Interviewer: Which surface of the target does this nanobody cover?

Designer: A largely helical face of an ArsR family transcriptional regulator from Negativicutes. Basic side chains lie beside a hydrophobic patch, with loops and acidic residues around them.

Interviewer: The target's sequence is: MTTLEGHASREIRGRIMKILKLNYPQQTGDKLIAEILLDAQYSTSPAAVETHLIYLREKGYITLEEAECLGVSRKLAKLLPKGIDLIEGNIPQDVGVDLDG

The starting nanobody is: EVQLVESGGGLVQAGGSLRLSCAASGFTISDAIMDWYRQAPGKQRVVVASIFDNGRIYYSNSVKGRFTISRDNAKNTVYLQMNSLKPEDTAVYYCAAIAMGPTGDLKIYWGQGTQVTVSS

In silico complex, binder last:
């Protein structure tokens, strides 16, 4: 896990979870997440953000819905109860999602 | 209108301390992710500390144990207490917020920045 998922990736996934919590219960688009992360100069890309979202979905923390807007495919993310519980410390921490640094 | 106004920067000797303040208006800081970023000369802007709406705190490894982020929700103000300062901490420090804007859109907002210079 650590060789495929460096410290930067775990930090980025933690930041994504916090962004999703802020906008909850509304869905948050992958493009907006990428804009926020890139503006903060995280070493990432729109493609990497999509990979992080898929990771979080597979862990059961978020839903990820496909949508189309003006002919452009988008992924819309929203926290599941397990994801909220992770952020709030109600379940054990996940080494793949660094919420505290 | 959303505004973030930093203060408390200046020139300080290595080993010294400074306390930065960020006064927010146009939104409630307890409803936002509040960040301190810094940009050193010739470097990218990077986050050094964050406080989440539920009070959860993040620090980068470069400042952990030396810097303390806090907030006063009644004054709508975020602080960064910087101790044991090193010349490497020399940067422009920015307050930032990820918050719901007046139109209901989630956005990132930036302060003007405050210069911190640490002399050896």
């Amino acid at each position: 896990m650590t060789t495929l998922e460096g410290h930067a990736s775990r930090e980025i996934r933690g930041r994504i979870m916090k962004i999703l919590k802020l906008n909850y219960p509304q869905q948050t688009g992958d493009k907006l997440i990428a804009e926020i992360l890139l503006d903060a100069q995280y070493s990432t890309s729109p493609a990497a953000v999509e990979t992080h979202l898929i990771y979080l979905r597979e862990k059961g923390y978020i839903t990820l819905e496909e949508a189309e807007c003006l002919g452009v495919s988008r992924k819309l993310a929203k926290l599941l109860p397990k994801g909220i519980d992770l952020i709030e410390g109600n379940i054990p921490q996940d080494v793949g999602v660094d919420l505290d640094g | 209108e959303v505004q973030l106004v930093e203060s408390g920067g200046g020139l300080v000797q290595a080993g010294g301390s400074l306390r930065l303040s960020c006064a927010a208006s146009g939104f409630t800081i307890s409803d936002a992710i509040m960040d301190w970023y810094r940009q050193a000369p010739g470097k990218q802007r990077v986050v050094v500390a964050s406080i989440f709406d539920n009070g959860r705190i993040y620090y980068s490894n470069s400042v952990k144990g030396r810097f303390t982020i806090s907030r006063d929700n009644a004054k709508n103000t975020v602080y960064l207490q910087m101790n044991s300062l090193k010349p490497e901490d020399t940067a422009v420090y920015y307050c930032a917020a990820i918050a719901m804007g007046p139109t209901g859109d989630l956005k990132i907002y930036w302060g003007q920045g405050t210069q911190v210079t640490v002399s050896s």

How should I read the results?

Designer: Every structure and outcome here is a computed prediction, with nothing measured. Numbering is sequential along each chain, not an antibody scheme. Each candidate is built from and compared with the parent, the best design so far.

Interviewer: What is the expected effect of D35->P + Y58->N on binding?

Designer: It is expected to diminish binding greatly. In the parent, binder D35 in CDR1 forms a salt bridge with target R15, while Y58 in CDR2 hydrogen-bonds to target E11 and rests against D100 and G101. The candidate has no reliable pose. Proline removes the charge and may distort the strand, and asparagine removes a ring, so either could be responsible.

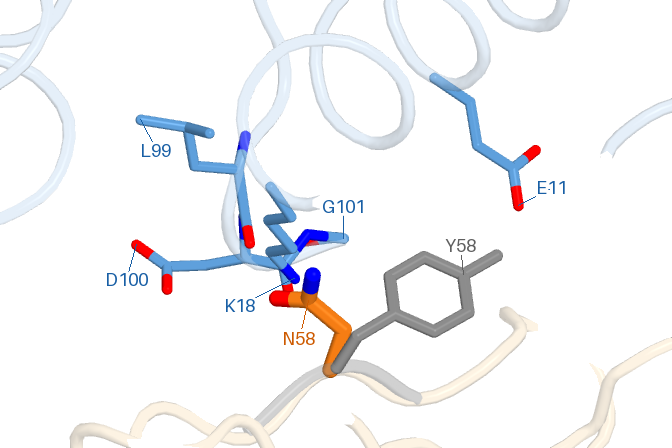
Y58->N overlaid on the parent's pose near target E11, D100 and G101, with the old side chain gray, the new one orange and target residues blue. Only one of the repeated predictions is pictured each time, with dashes for its possible hydrogen bonds; the text goes by what most predictions agree on, which may be fewer bonds.

Interviewer: Is the predicted effect of D53->T + R56->A on affinity positive, negative or null?

Designer: Strongly negative. Both sit in CDR2, where D53 grazes target K21 and L22. Binder R56 hydrogen-bonds to the target's I87 backbone, lies against its L99 and pairs with its D100. Alanine cannot supply those polar contacts, but with no dependable placement for the candidate, the cause stays open.

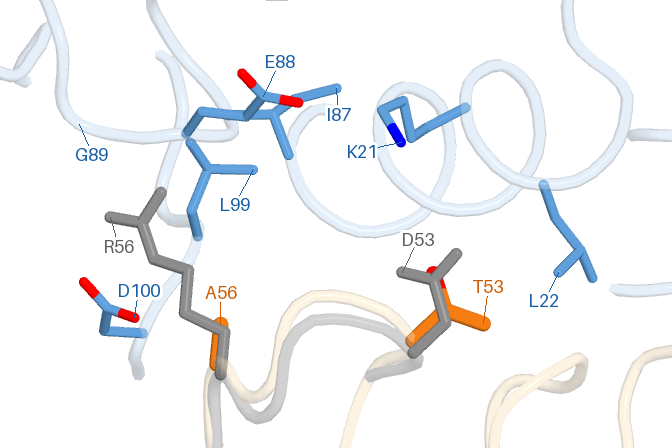
R56->A + D53->T overlaid on the parent's pose, near target K21, L22, I87 and D100.

Interviewer: Assume I98->Y + A99->L is introduced. Is binding predicted to drop?

Designer: Yes, it is predicted to drop sharply, leaving no convincing complex. In CDR3, I98 sits against the target's hydrophobic L22 and I36, while binder A99 makes no lasting contact. Both replacements are bulkier, so they may crowd the patch or reshape the loop.

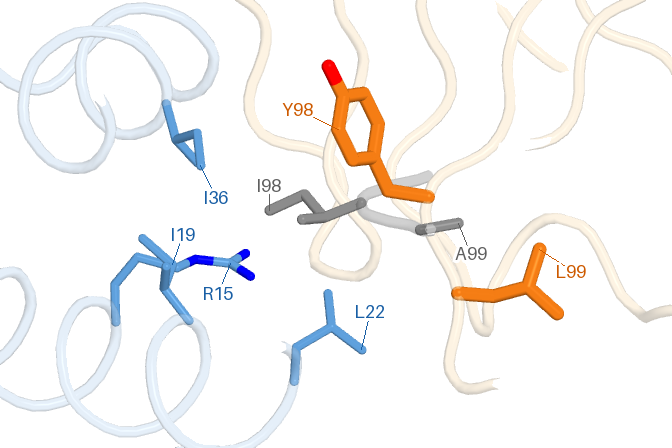
I98->Y + A99->L with target R15, I19, L22 and I36.

Interviewer: What should I expect from I33->L + N54->D?

Designer: It is expected to enhance binding, and becomes the parent. Binder N54 in CDR2 only skims target I87 and E88, whereas aspartate forms a salt bridge with target K21, which plausibly outweighs the like charge of E88 nearby. In CDR1, I33 presses on target K18 and L22, while leucine touches these and R15 lightly. Neither edit is isolated.

Elsewhere, binder V47 gains contact with target G101, and binder R56 trades its bridge to target D100 for contact with E88. Framework Y37 and R45 lose their links to target A40 and Q41, respectively.

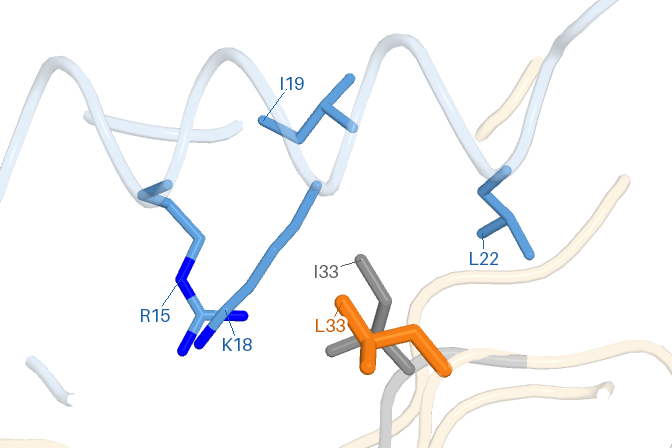
I33->L with target R15, K18, I19 and L22.

Interviewer: Is D31->Y + I98->L positive, negative or null for predicted affinity?

Designer: Negative, by a wide margin. Binder D31 in CDR1 just brushes target L22, and binder I98 packs against that same residue. The candidate cannot be placed with confidence. Leucine stays hydrophobic but branches differently, so shape may matter, though the large tyrosine could equally be the trouble.

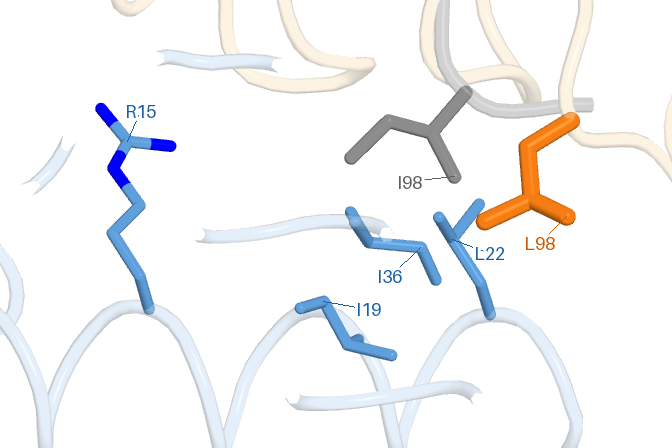
I98->L with target R15, I19, L22 and I36.

Interviewer: Suppose the edits are R56->T + Y59->N. Is binding predicted to fall?

Designer: Yes, it is predicted to fall steeply. Binder R56 hydrogen-bonds to the target backbone at I87 and E88, and Y59, also in CDR2, scarcely reaches target D100. Threonine lacks arginine's reach, but no trustworthy pose emerges to show whether that matters.

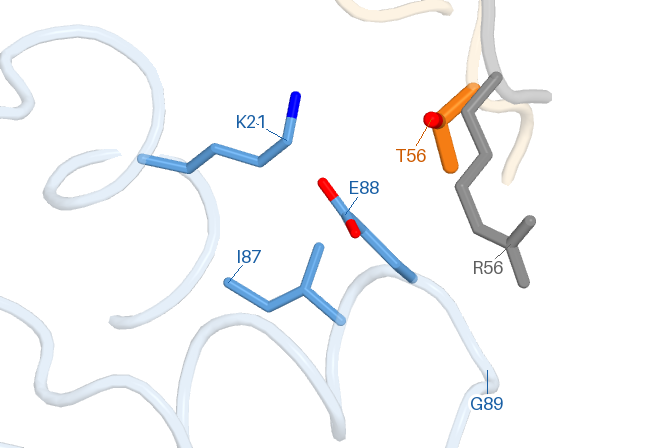
R56->T with target K21, I87, E88 and G89.

Interviewer: In short, what is Y58->E + L106->Q expected to do?

Designer: It is expected to weaken binding severely. Binder Y58 now lies against target K18 and L99 and hydrogen-bonds to the I87 backbone. L106 in CDR3 covers target L22 and N23. The candidate's pose is unresolved, but both edits replace nonpolar surface with polar groups, which probably costs packing.

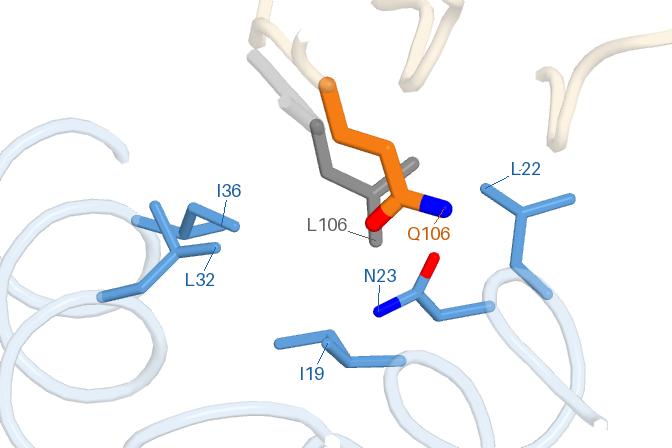
L106->Q overlaid on the parent's pose, near target L22, N23 and I36.

Interviewer: For A32->G + P102->V, is the computed effect on affinity positive, negative or null?

Designer: Heavily negative, with no settled pose. A32 in CDR1 hardly meets target L22, and P102 in CDR3 has no persistent target contact, so the contacts don't explain this. Gaining glycine and losing proline might loosen the loops.

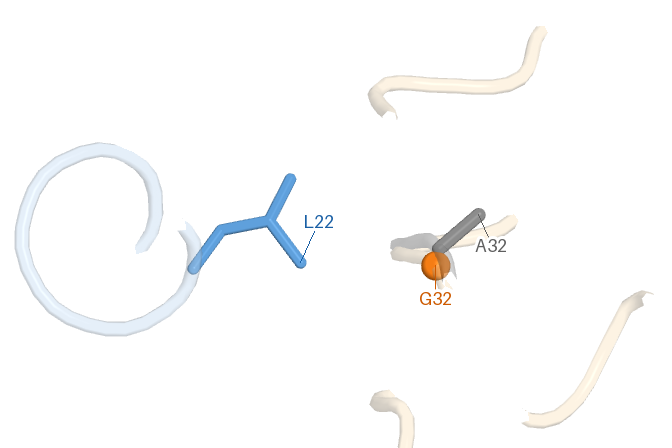
A32->G beside target L22.

Interviewer: Assume Y58->E + L106->W. Does predicted binding drop?

Designer: Yes, a long way, and the bound arrangement is uncertain. Tryptophan offers ample nonpolar surface where binder L106 meets target L22 and N23, yet the ring against target K18 and L99 is again gone. That casts suspicion on the shared glutamate without clearing either edit at binder 106.

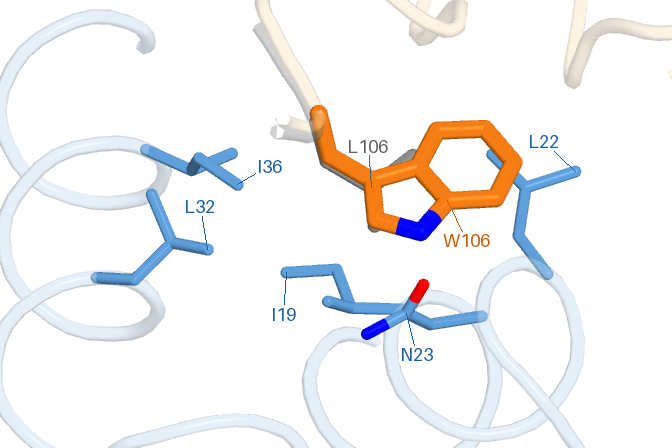
L106->W overlaid on the parent's pose, near target L22, N23 and I36.

Interviewer: What is the expected effect of D35->S + I98->L?

Designer: Binding is expected to be much weaker, with no credible pose. Serine cannot keep binder D35's salt bridge to target R15, and leucine alters the shape that binder I98 presents to target L22. Each position has appeared in other losing pairs, so I cannot divide the blame.

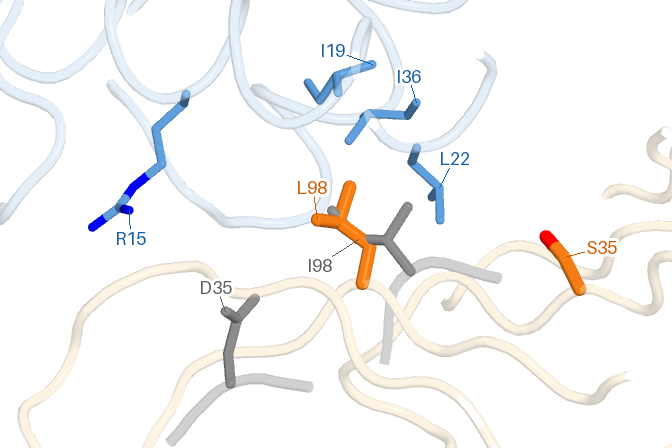
I98->L + D35->S with target R15, I19, L22 and I36.

Interviewer: Is F52->L + Y58->A positive, negative or null for modelled affinity?

Designer: Very negative. F52 in CDR2 rests on target K18, K21 and I87, and binder Y58 also leans on target K18. The candidate finds no clear position. Removing both rings may leave too little surface against the hydrocarbon part of that lysine.

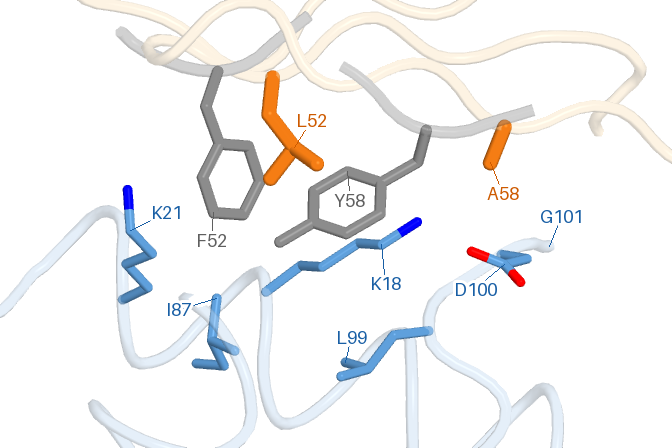
Y58->A + F52->L with target K18, K21, I87 and L99.

Interviewer: Suppose Y58->F + I108->F is introduced. Is binding predicted to drop?

Designer: No, it is predicted to rise greatly, and this becomes the parent. Binder F58 keeps tyrosine's packing against target K18 and L99, without the hydrogen bond to I87. In CDR3, I108 meets only target D39, whereas phenylalanine spreads across I36, D39 and A40. That broader coverage is a plausible source of the gain, though the edits come together.

Binder I98 also regains target I36, and binder Y37 and W110 add hydrogen bonds to target Y42 and the D39 backbone, respectively.

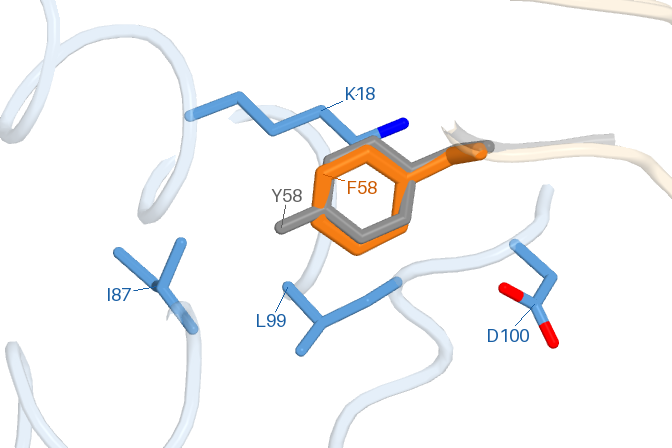
Y58->F with target K18, I87, L99 and D100.

Interviewer: How is D53->E + L106->V expected to affect binding?

Designer: It is expected to diminish it drastically. Binder D53 and L106 both lie against target L22, with L106 also reaching target N23. The candidate has no reliable fit. Each edit preserves chemical character but changes length, so crowding at 53 or lost reach at 106 could explain it.

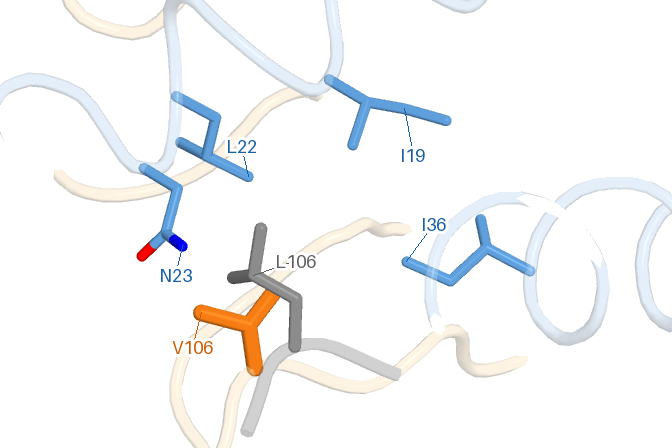
L106->V with target I19, L22, N23 and I36.

Interviewer: Is the predicted effect of F52->K + F108->D positive, negative or null?

Designer: Deeply negative, without a convincing pose. Binder F52 contacts target K18, K21 and L22, while binder F108 covers target I36, D39 and A40. Each ring gives way to a charge beside like charge on the target, so repulsion probably compounds lost packing.

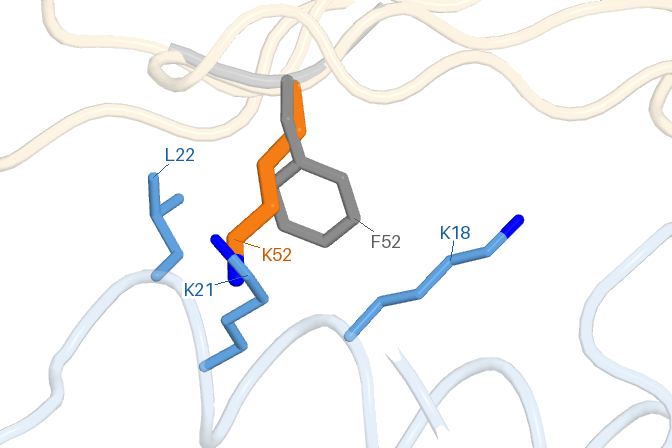
F52->K overlaid on the parent's pose, near target K18, K21 and L22.

Interviewer: Assume F52->L + M100->W. Is binding predicted to fall?

Designer: No, it is predicted to rise, and both edits pass into the parent. M100 in CDR3 has no stable target contact, but tryptophan settles against target L22 and N23. Binder L52 only grazes target K18, K21 and I87, so the new ring may more than repay the packing lost with F52. Binder I98 also gains target I19, and binder L106 shifts from target L22 to I36.

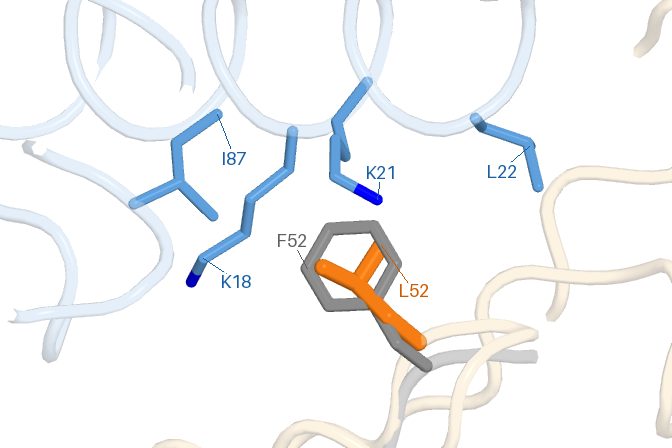
F52->L with target K18, K21, L22 and I87.

Interviewer: What is the expected effect of Y59->N + L106->V?

Designer: It is expected to diminish binding. Binder 59 is barely in touch with target D100 either way. Binder L106 packs against target I36, whereas valine merely brushes L22, N23, L32 and I36. The shorter side chain seems the likelier cause.

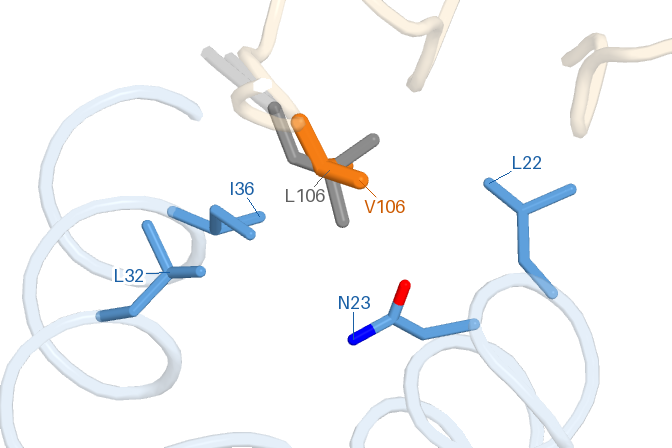
L106->V with target L22, N23, L32 and I36.

Interviewer: Is R56->G + Y59->N positive, negative or null for predicted affinity?

Designer: Roughly null, so the parent stays. Glycine gives up binder R56's contacts with target I87 and E88, binder N59 still skims target D100, and binder L33 loses its packing on target K18. The arginine appears dispensable in this parent, so its lost contacts are an incomplete explanation for the earlier alanine and threonine results.

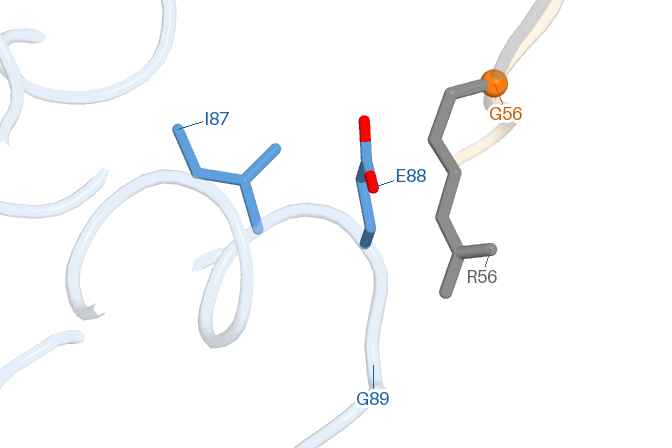
R56->G with target I87, E88 and G89.

Interviewer: Suppose the edits are L106->F + F108->I. Is binding predicted to drop?

Designer: Yes, it is predicted to drop. Binder F106 extends beyond target I36 to I19, L22, N23 and L32, but binder I108 keeps only target D39, giving up I36 and A40. Binder L33, Y37 and W100 also lose contacts with target K18, Y42 and L22, respectively. A ring at 106 apparently cannot replace one at 108, and may disturb its neighbours.

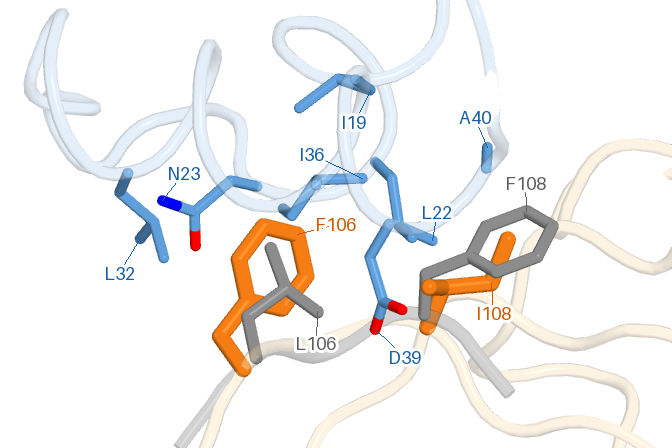
L106->F + F108->I with target L22, N23, I36, D39 and A40.

Interviewer: What is D53->S + F58->Y expected to do to binding?

Designer: It is expected to have essentially no effect, and the parent stays. Serine touches target L22 more lightly than aspartate, and binder L33 eases off target K18. Tyrosine keeps the packing on target K18 and L99 and restores the hydrogen bond to the I87 backbone. Unless the edits offset each other, the hydroxyl matters little, which points to binder F108 for the earlier gain.

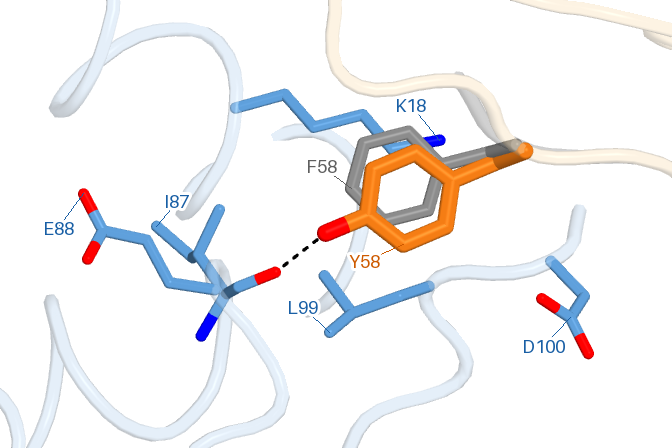
F58->Y with target K18, I87 and L99.

Interviewer: Which design is best overall?

Designer: The one carrying I33->L + F52->L + N54->D + Y58->F + M100->W + I108->F. It has a confidently modelled interface and is predicted to bind far better than the start.

Its sequence is: EVQLVESGGGLVQAGGSLRLSCAASGFTISDALMDWYRQAPGKQRVVVASILDDGRIFYSNSVKGRFTISRDNAKNTVYLQMNSLKPEDTAVYYCAAIAWGPTGDLKFYWGQGTQVTVSS

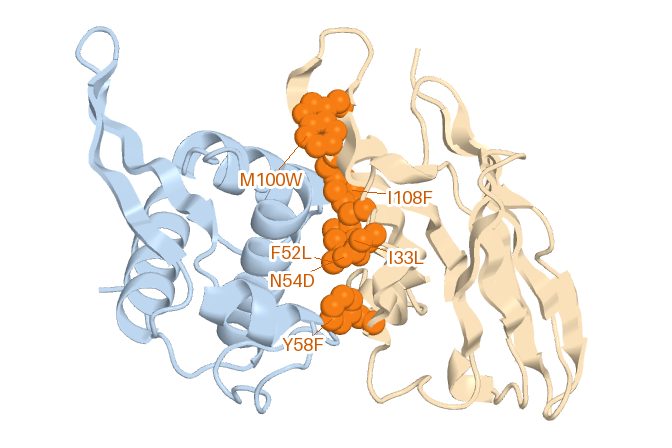
The whole final complex, with the target pale blue, the binder pale orange and side chains that differ from the start as orange spheres.

Interviewer: What does this target want from a binder?

Designer: The predictions favor broad hydrophobic coverage by CDR3: binder I98 on target I19, L22 and I36, binder W100 on target L22 and N23, binder L106 on target I36, and binder F108 across target I36, D39 and A40. Alongside, they favor aspartates at binder 35 and 54, facing target R15 and K21, and a phenylalanine or tyrosine ring at binder 58 against target K18 and L99. Binder 52 can be leucine, at least together with W100, and binder 53 and 56 tolerate some replacements.

Because the edits come in pairs, each preference is an inference. Within that limit, the predictions argue against removing the charge at binder 35 or the ring at 58 or 108, reshaping 98, shortening 106, and placing like charges against target K18, K21 or D39.